Client: Which surface does this minibinder cover? The target is the Sua5 family C-terminal domain-containing protein from Clostridium sp.

Target sequence: QDKQLRPNAPGMKYIHYAPNASLKIIKGDLNKTIEKINEMVQNYIDAEKKVGIIATDETINNYKKGEVVSIGSRKDLNTIAHNLFYVLRTFDEKNVDLILSEAFEEKDMGVAIMNRLKKSAGYDIINLD

Starting binder, 63 residues: DVVDEMLELAEESGLDRAFVEKMIEDAEKNGEEKGFTEEEKEEQLRMVKDILQEYVKAKEAEQ

Predicted structure:
């Protein structure tokens, strides 16, 4: 029987979309977040792991190693909302071993975006503050 | 149809319909720019709908 390759058909019932790889959110001051992600990426690369990084247009150039993808602009959180699915699917297609994500301002749409991202991460959050 | 579901969410939750319509329009433009298949367009909109549901929950909690 032809199985339509409908993404997430079995998982759609629970209404939380998670990537194949583990997703960790690094939350705190942005500069400290970037420093922590760079440290973790180096450690994982040294262990021969493929690491995805969810960055933004403003921060993408701060990461020299790993599979870095911008999820949009911190100046327009709607761009982040629109890109979340694409970014997670992109890392699945790249077969990364884990994903490290920046966190976003929890105001207005940012609260909603962060709540959805936390579900994708299984609430795996590293607080730097 | 996910678009119909999103518009129904707006009506039931009191979200501004114009705001939800713009979110749908912008998501569709984004998917077109990325060359999404029809299946990918639907999945993108379902993620946006999930985010809108979280937005509704957050606004209700502020009351």

Consultant: Mainly two helical stretches of the target. One carries H82, F85, Y86, R89 and E93, and the other M109, A112, N115 and R116. The binder meets them with helices 2 and 3 and the connecting loop. Both the structures and each change's effect on binding are computed, not measured.

Client: The first trial is F36W+R46E. What do those binder residues touch?

Consultant: F36, in the loop, rests against target Y86, while R46 in helix 3 has no steady partner. Predicted affinity falls sharply. W36 reaches target F85, Y86 and R89, E46 finds no partner, and helix 2 contacts shift. The larger ring may disturb the fit, but the charge reversal could also matter.

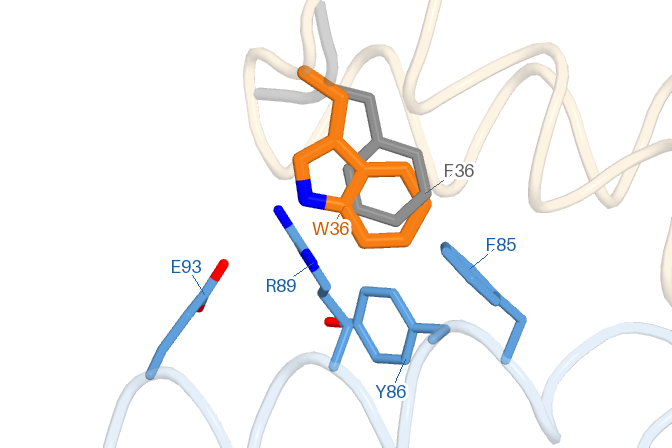
F36W near target F85, Y86 and R89, with the old binder laid onto the new pose, the old side chain gray, the new one orange and target residues blue. Here and below, any dashes link polar atoms that lie close in one sampled model; the text follows the consensus of the predictions, so the two can differ.

Client: What about E40K, in helix 3?

Consultant: E40 sits near the like charge of target E93. The variant is inferior by the score. K40 forms a salt bridge with E93, which looks favorable, so the contacts don't explain the loss.

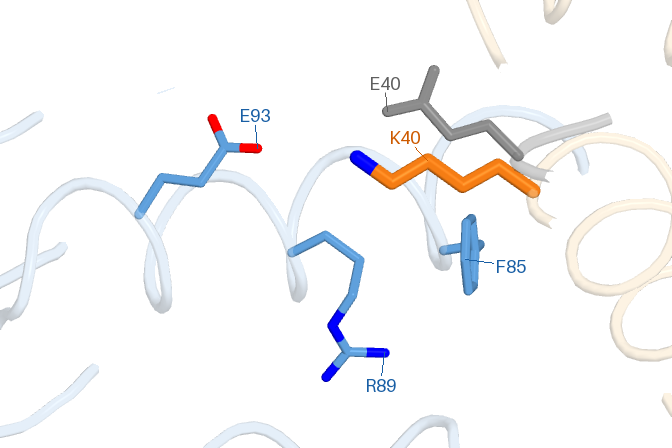
E40K with target F85, R89 and E93.

Client: And E43M+D50H, on the same helix?

Consultant: E43 touches target F85, and D50 pairs with target R116. Predicted affinity holds about level. M43 adds target Y14, while H50 trades the salt bridge for a hydrogen bond and packing with R116. A gain and a loss may cancel, or neither may matter much.

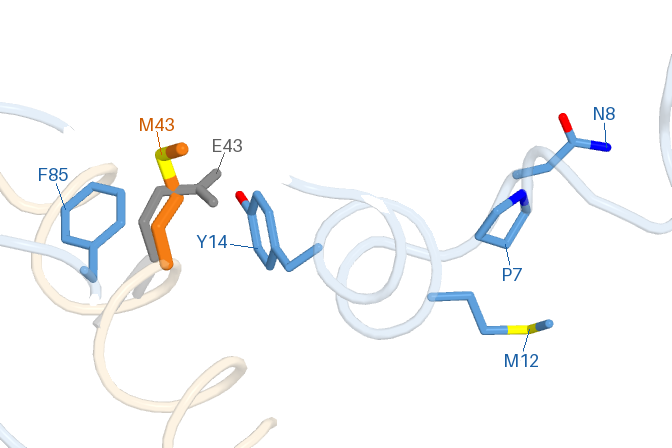
E43M with target M12, Y14 and F85.

Client: How does E43Q fare alone?

Consultant: It alters that same glutamate beside target F85, and predicted affinity rises, making this the incumbent. Q43 still touches F85. Removing a charge beside an aromatic ring may help, though the methionine variant, with its accompanying change, shows no such gain.

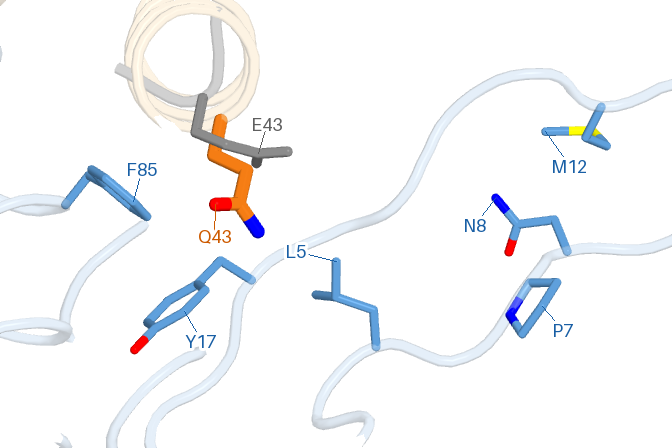
E43Q with target P7, M12, Y17 and F85.

Client: With Q43 carried forward, what does A27V+A58T do?

Consultant: In the incumbent, A27 in helix 2 grazes target H82, and A58 in helix 3 meets target V111. The pair is inferior by the score. Both larger residues contact those partners, but binder R46 loses target Y14 and binder D50 loses a hydrogen bond to target H16. Beta-branched side chains often suit helices poorly, which could apply to either change.

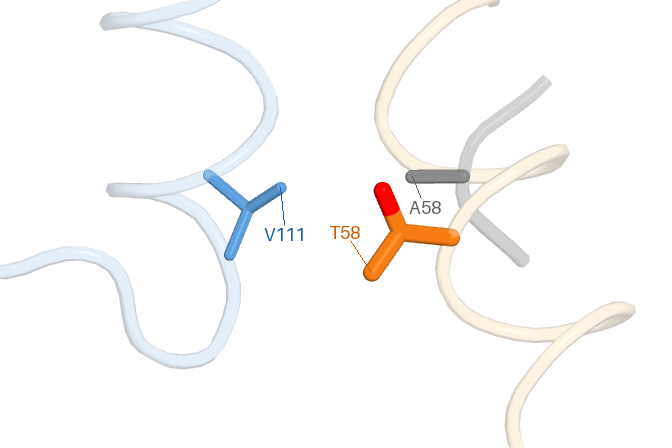
A58T beside target V111.

Client: What happens with R46Y?

Consultant: R46 lies against target Y14 in the incumbent. The score is about the same. Y46 has no steady partner, and binder Q44 loses its hydrogen bond to the target's H82 backbone, suggesting that neither contact is essential. R46 stays.

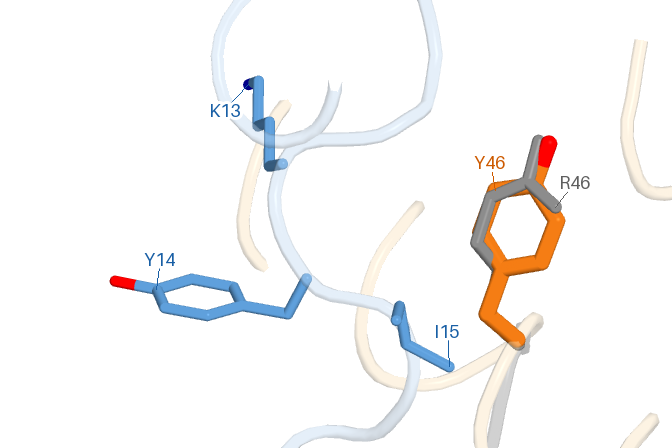
R46Y with target K13, Y14 and I15.

Client: And K34V, in helix 2?

Consultant: K34 leans on target Y86. With valine, predicted affinity falls, although that contact survives. Lysine's long, flexible chain may suit this spot better, but the contacts alone don't show why.

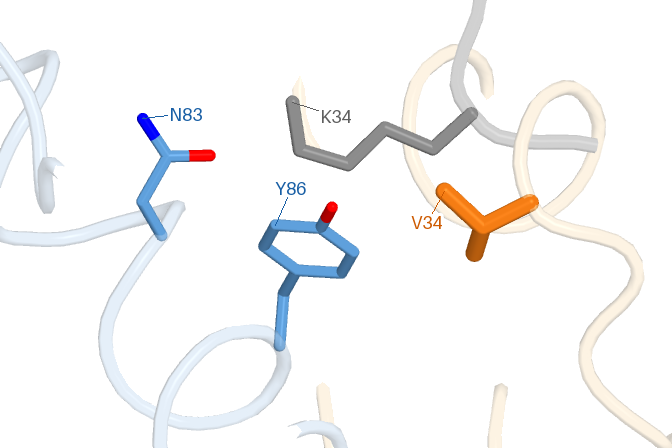
K34V with target N83 and Y86.

Client: What does A58I do?

Consultant: A58 touches target V111. Predicted affinity is essentially unchanged, so alanine stays. I58 also reaches target A112, to no evident benefit. Since isoleucine is beta-branched too, branching at this position seems an unlikely explanation for the A27V+A58T result.

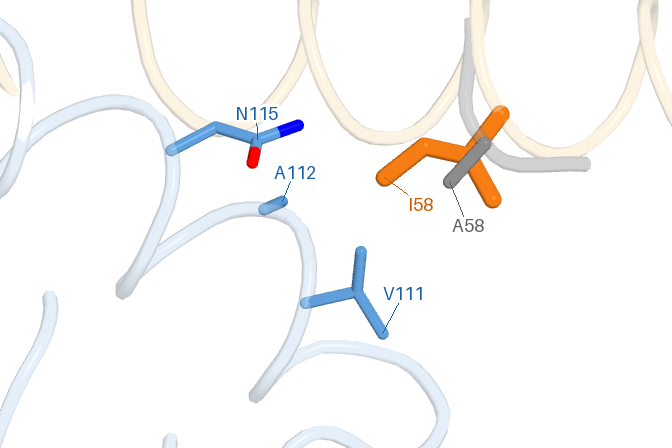
A58I with target V111, A112 and N115.

Client: How about M23N+K34F, both in helix 2?

Consultant: M23 makes a backbone hydrogen bond to target H82 and touches target M109, while K34 meets target Y86. This design is inferior by the score. N23 hydrogen-bonds to H82 but loses M109, and F34 keeps Y86. The lost hydrophobic contact may be costly, as may replacing lysine again.

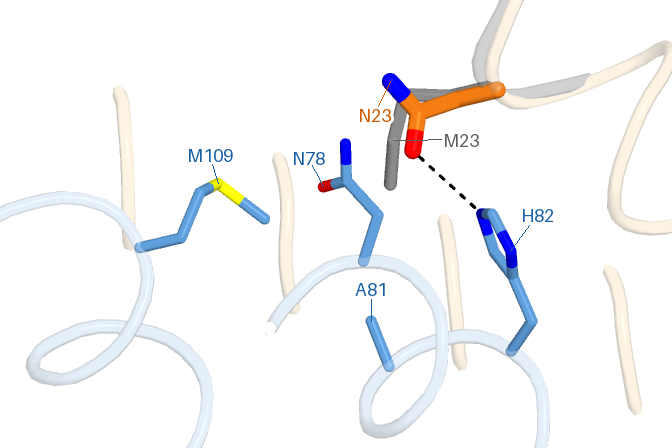
M23N with target N78, A81, H82 and M109.

Client: And E40Q+A58L?

Consultant: In the incumbent, E40 touches target F85 and forms a salt bridge with R89, still near E93. A58 meets target V111. Predicted affinity drops steeply. Q40 retains only packing with R89, L58 adds target A112, and binder D50 loses its bonds to target H16 and R116. The lost salt bridges are a plausible cause, though neither change is isolated.

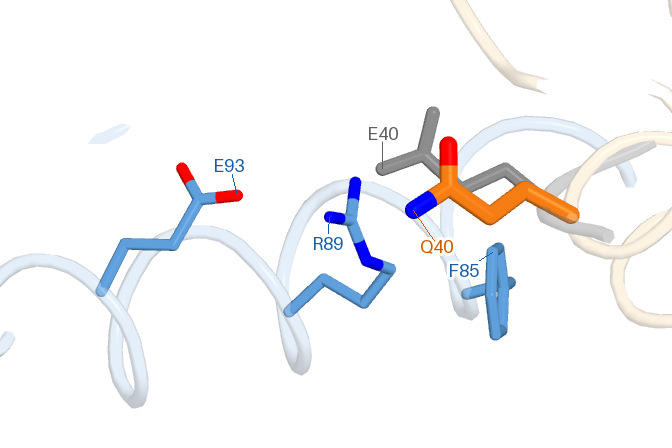
E40Q with target F85, R89 and E93.

Client: What about E40Q+Y55D?

Consultant: E40 pairs with target R89, and Y55 in helix 3 covers target D108, M109 and A112. By the score, the variant is inferior. Q40 again lacks the salt bridge, and D55 touches only M109. Aspartate also brings negative charge toward D108, so either change could contribute.

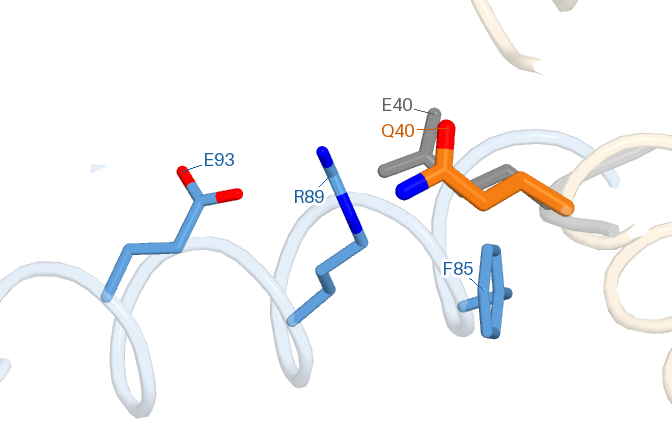
E40Q, from E40Q+Y55D, with target F85, R89 and E93.

Client: How does F36Y compare?

Consultant: The incumbent's F36 nestles against target F85 and Y86. Predicted affinity falls. Y36 keeps F85 but loses Y86, so the added hydroxyl may fit poorly. Together with the tryptophan variant, this suggests the site prefers phenylalanine to bulkier aromatics.

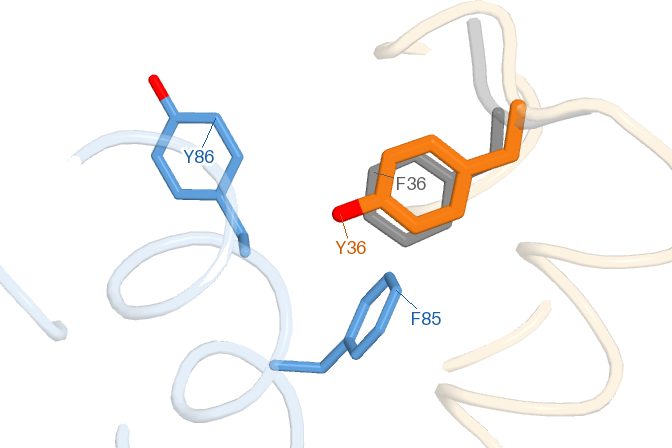
F36Y with target F85 and Y86.

Client: And E40D+Y55N?

Consultant: These replace the glutamate paired with target R89 and the tyrosine spanning target D108, M109 and A112. The result is inferior by the score. D40 preserves the salt bridge, whereas N55 keeps only M109. That points toward the missing ring, without clearing the shorter acid.

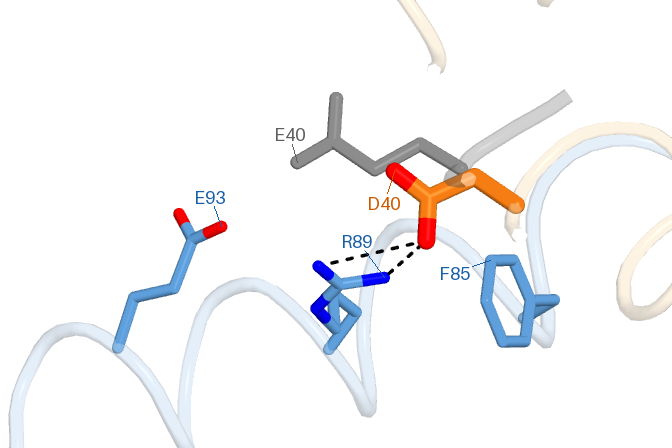
E40D with target F85, R89 and E93.

Client: What does E40K+E54K do?

Consultant: E40 pairs with target R89. E54, also in helix 3, touches target A112, hydrogen-bonds to N115 and forms a salt bridge with K119. Predicted affinity falls a long way. The binder cannot be placed reliably, so its new contacts are unknown. Lysines facing R89 and K119 would plausibly be repelled.

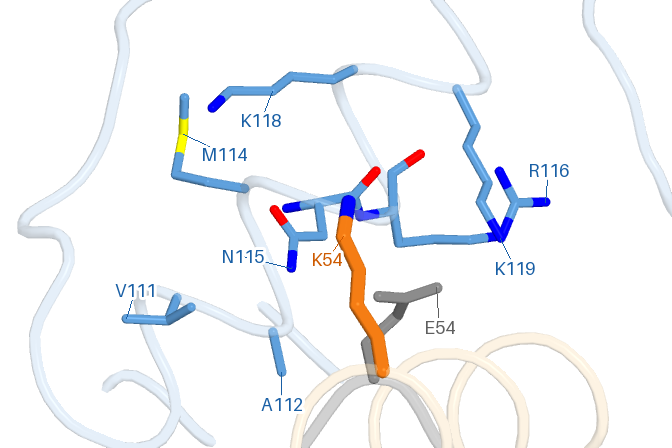
E54K, with the variant laid onto the earlier design's pose, near target A112, N115 and K119.

Client: What about I51L?

Consultant: I51, in helix 3, sits among target A81, A112, I113 and R116. Leucine is inferior by the score. It loses I113 and keeps the rest. The two residues are the same size, so shape probably matters in this pocket.

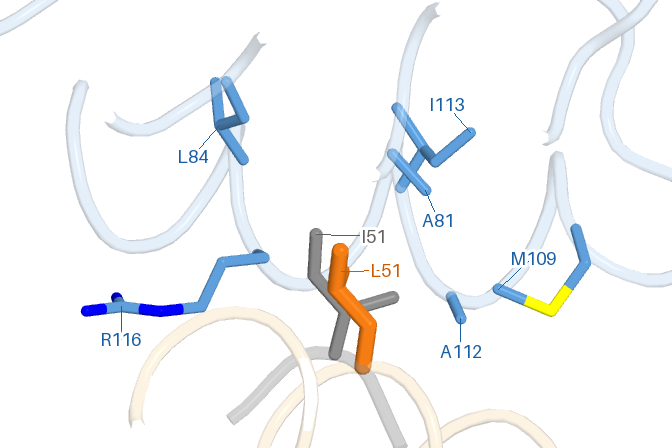
I51L with target A81, A112, I113 and R116.

Client: And A27L+Q44V?

Consultant: A27 only brushes target H82. Q44, in helix 3, hydrogen-bonds to that residue's backbone and touches target F85. The pair is far inferior by the score. L27 presses on H82, V44 keeps only F85, and binder N30 loses its hydrogen bond to target N83. Crowding at position 27 would also fit the A27V+A58T result, though valine at 44 may contribute.

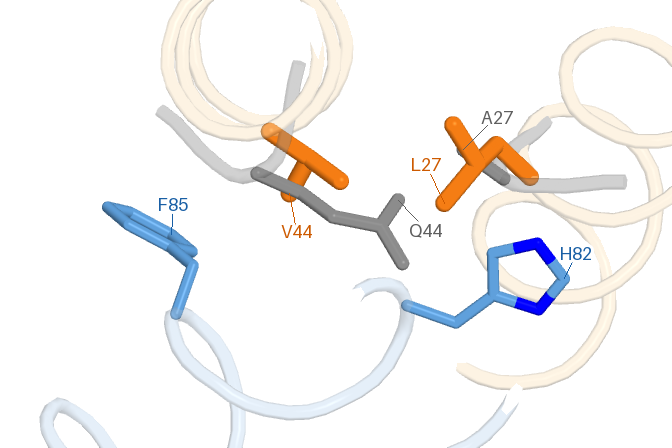
Q44V and A27L with target H82 and F85.

Client: How does Q44S do alone?

Consultant: It replaces the same glutamine contacting target H82 and F85. Predicted affinity stays about level, and Q44 remains. S44 touches F85 without the hydrogen bond, so losing that bond probably doesn't by itself explain the previous trial.

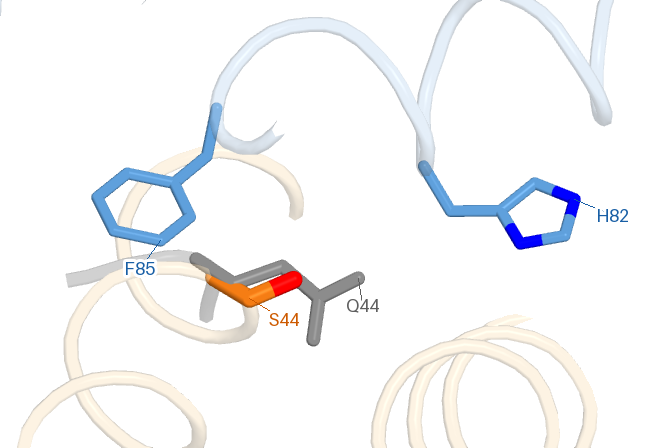
Q44S with target H82 and F85.

Client: What about L9I+N30V?

Consultant: L9, in helix 1, has no lasting target contact, and N30, in helix 2, hydrogen-bonds to target N83. This design is superior by the score and becomes the incumbent. V30 lies against target H82, I9 still has no partner, and binder E62 comes near the like charge of target D108. Nonpolar contact with the histidine ring may outweigh the lost bond, but I9 could act within the binder's fold.

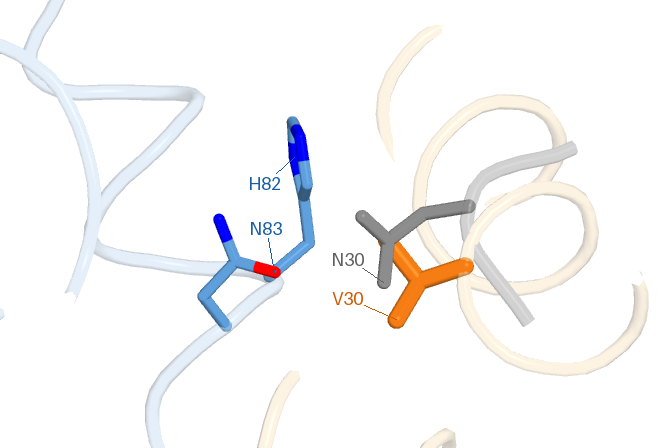
N30V with target H82 and N83.

Client: Which design is best overall?

Consultant: The one carrying L9I+N30V+E43Q. It is superior to the start by the score, and its interface is predicted with confidence.

Final binder: DVVDEMLEIAEESGLDRAFVEKMIEDAEKVGEEKGFTEEEKEQQLRMVKDILQEYVKAKEAEQ

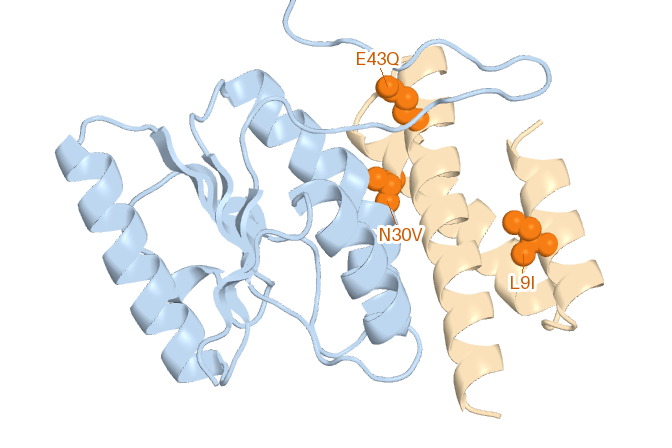
The whole final complex, with the target pale blue, the binder pale orange and the side chains changed by L9I+N30V+E43Q as orange spheres.

Client: So what does this target want from a binder?

Consultant: The predictions favor a hydrophobic face on binder helix 3: isoleucine at 51 against target A81 and A112, and probably tyrosine at 55 over target M109. Binder M47 and V48 also sit in the interface, though no trial tests them. Around target H82, F85 and Y86, the preferred binder residues are lysine at 34, phenylalanine at 36, glutamine at 43, and valine at 30 in company with I9. Acids at binder positions 40, 50 and 54 complement the target's basic R89, R116 and K119, although the K119 salt bridge is absent from the final model.

Binder positions 44, 46 and 58 tolerate some variation. The predictions disfavor lysine at 40, valine at 34, tyrosine at 36 and leucine at 51. From paired changes only, they also argue against larger residues at 27, small polar ones at 23 or 55, and lysine at 54.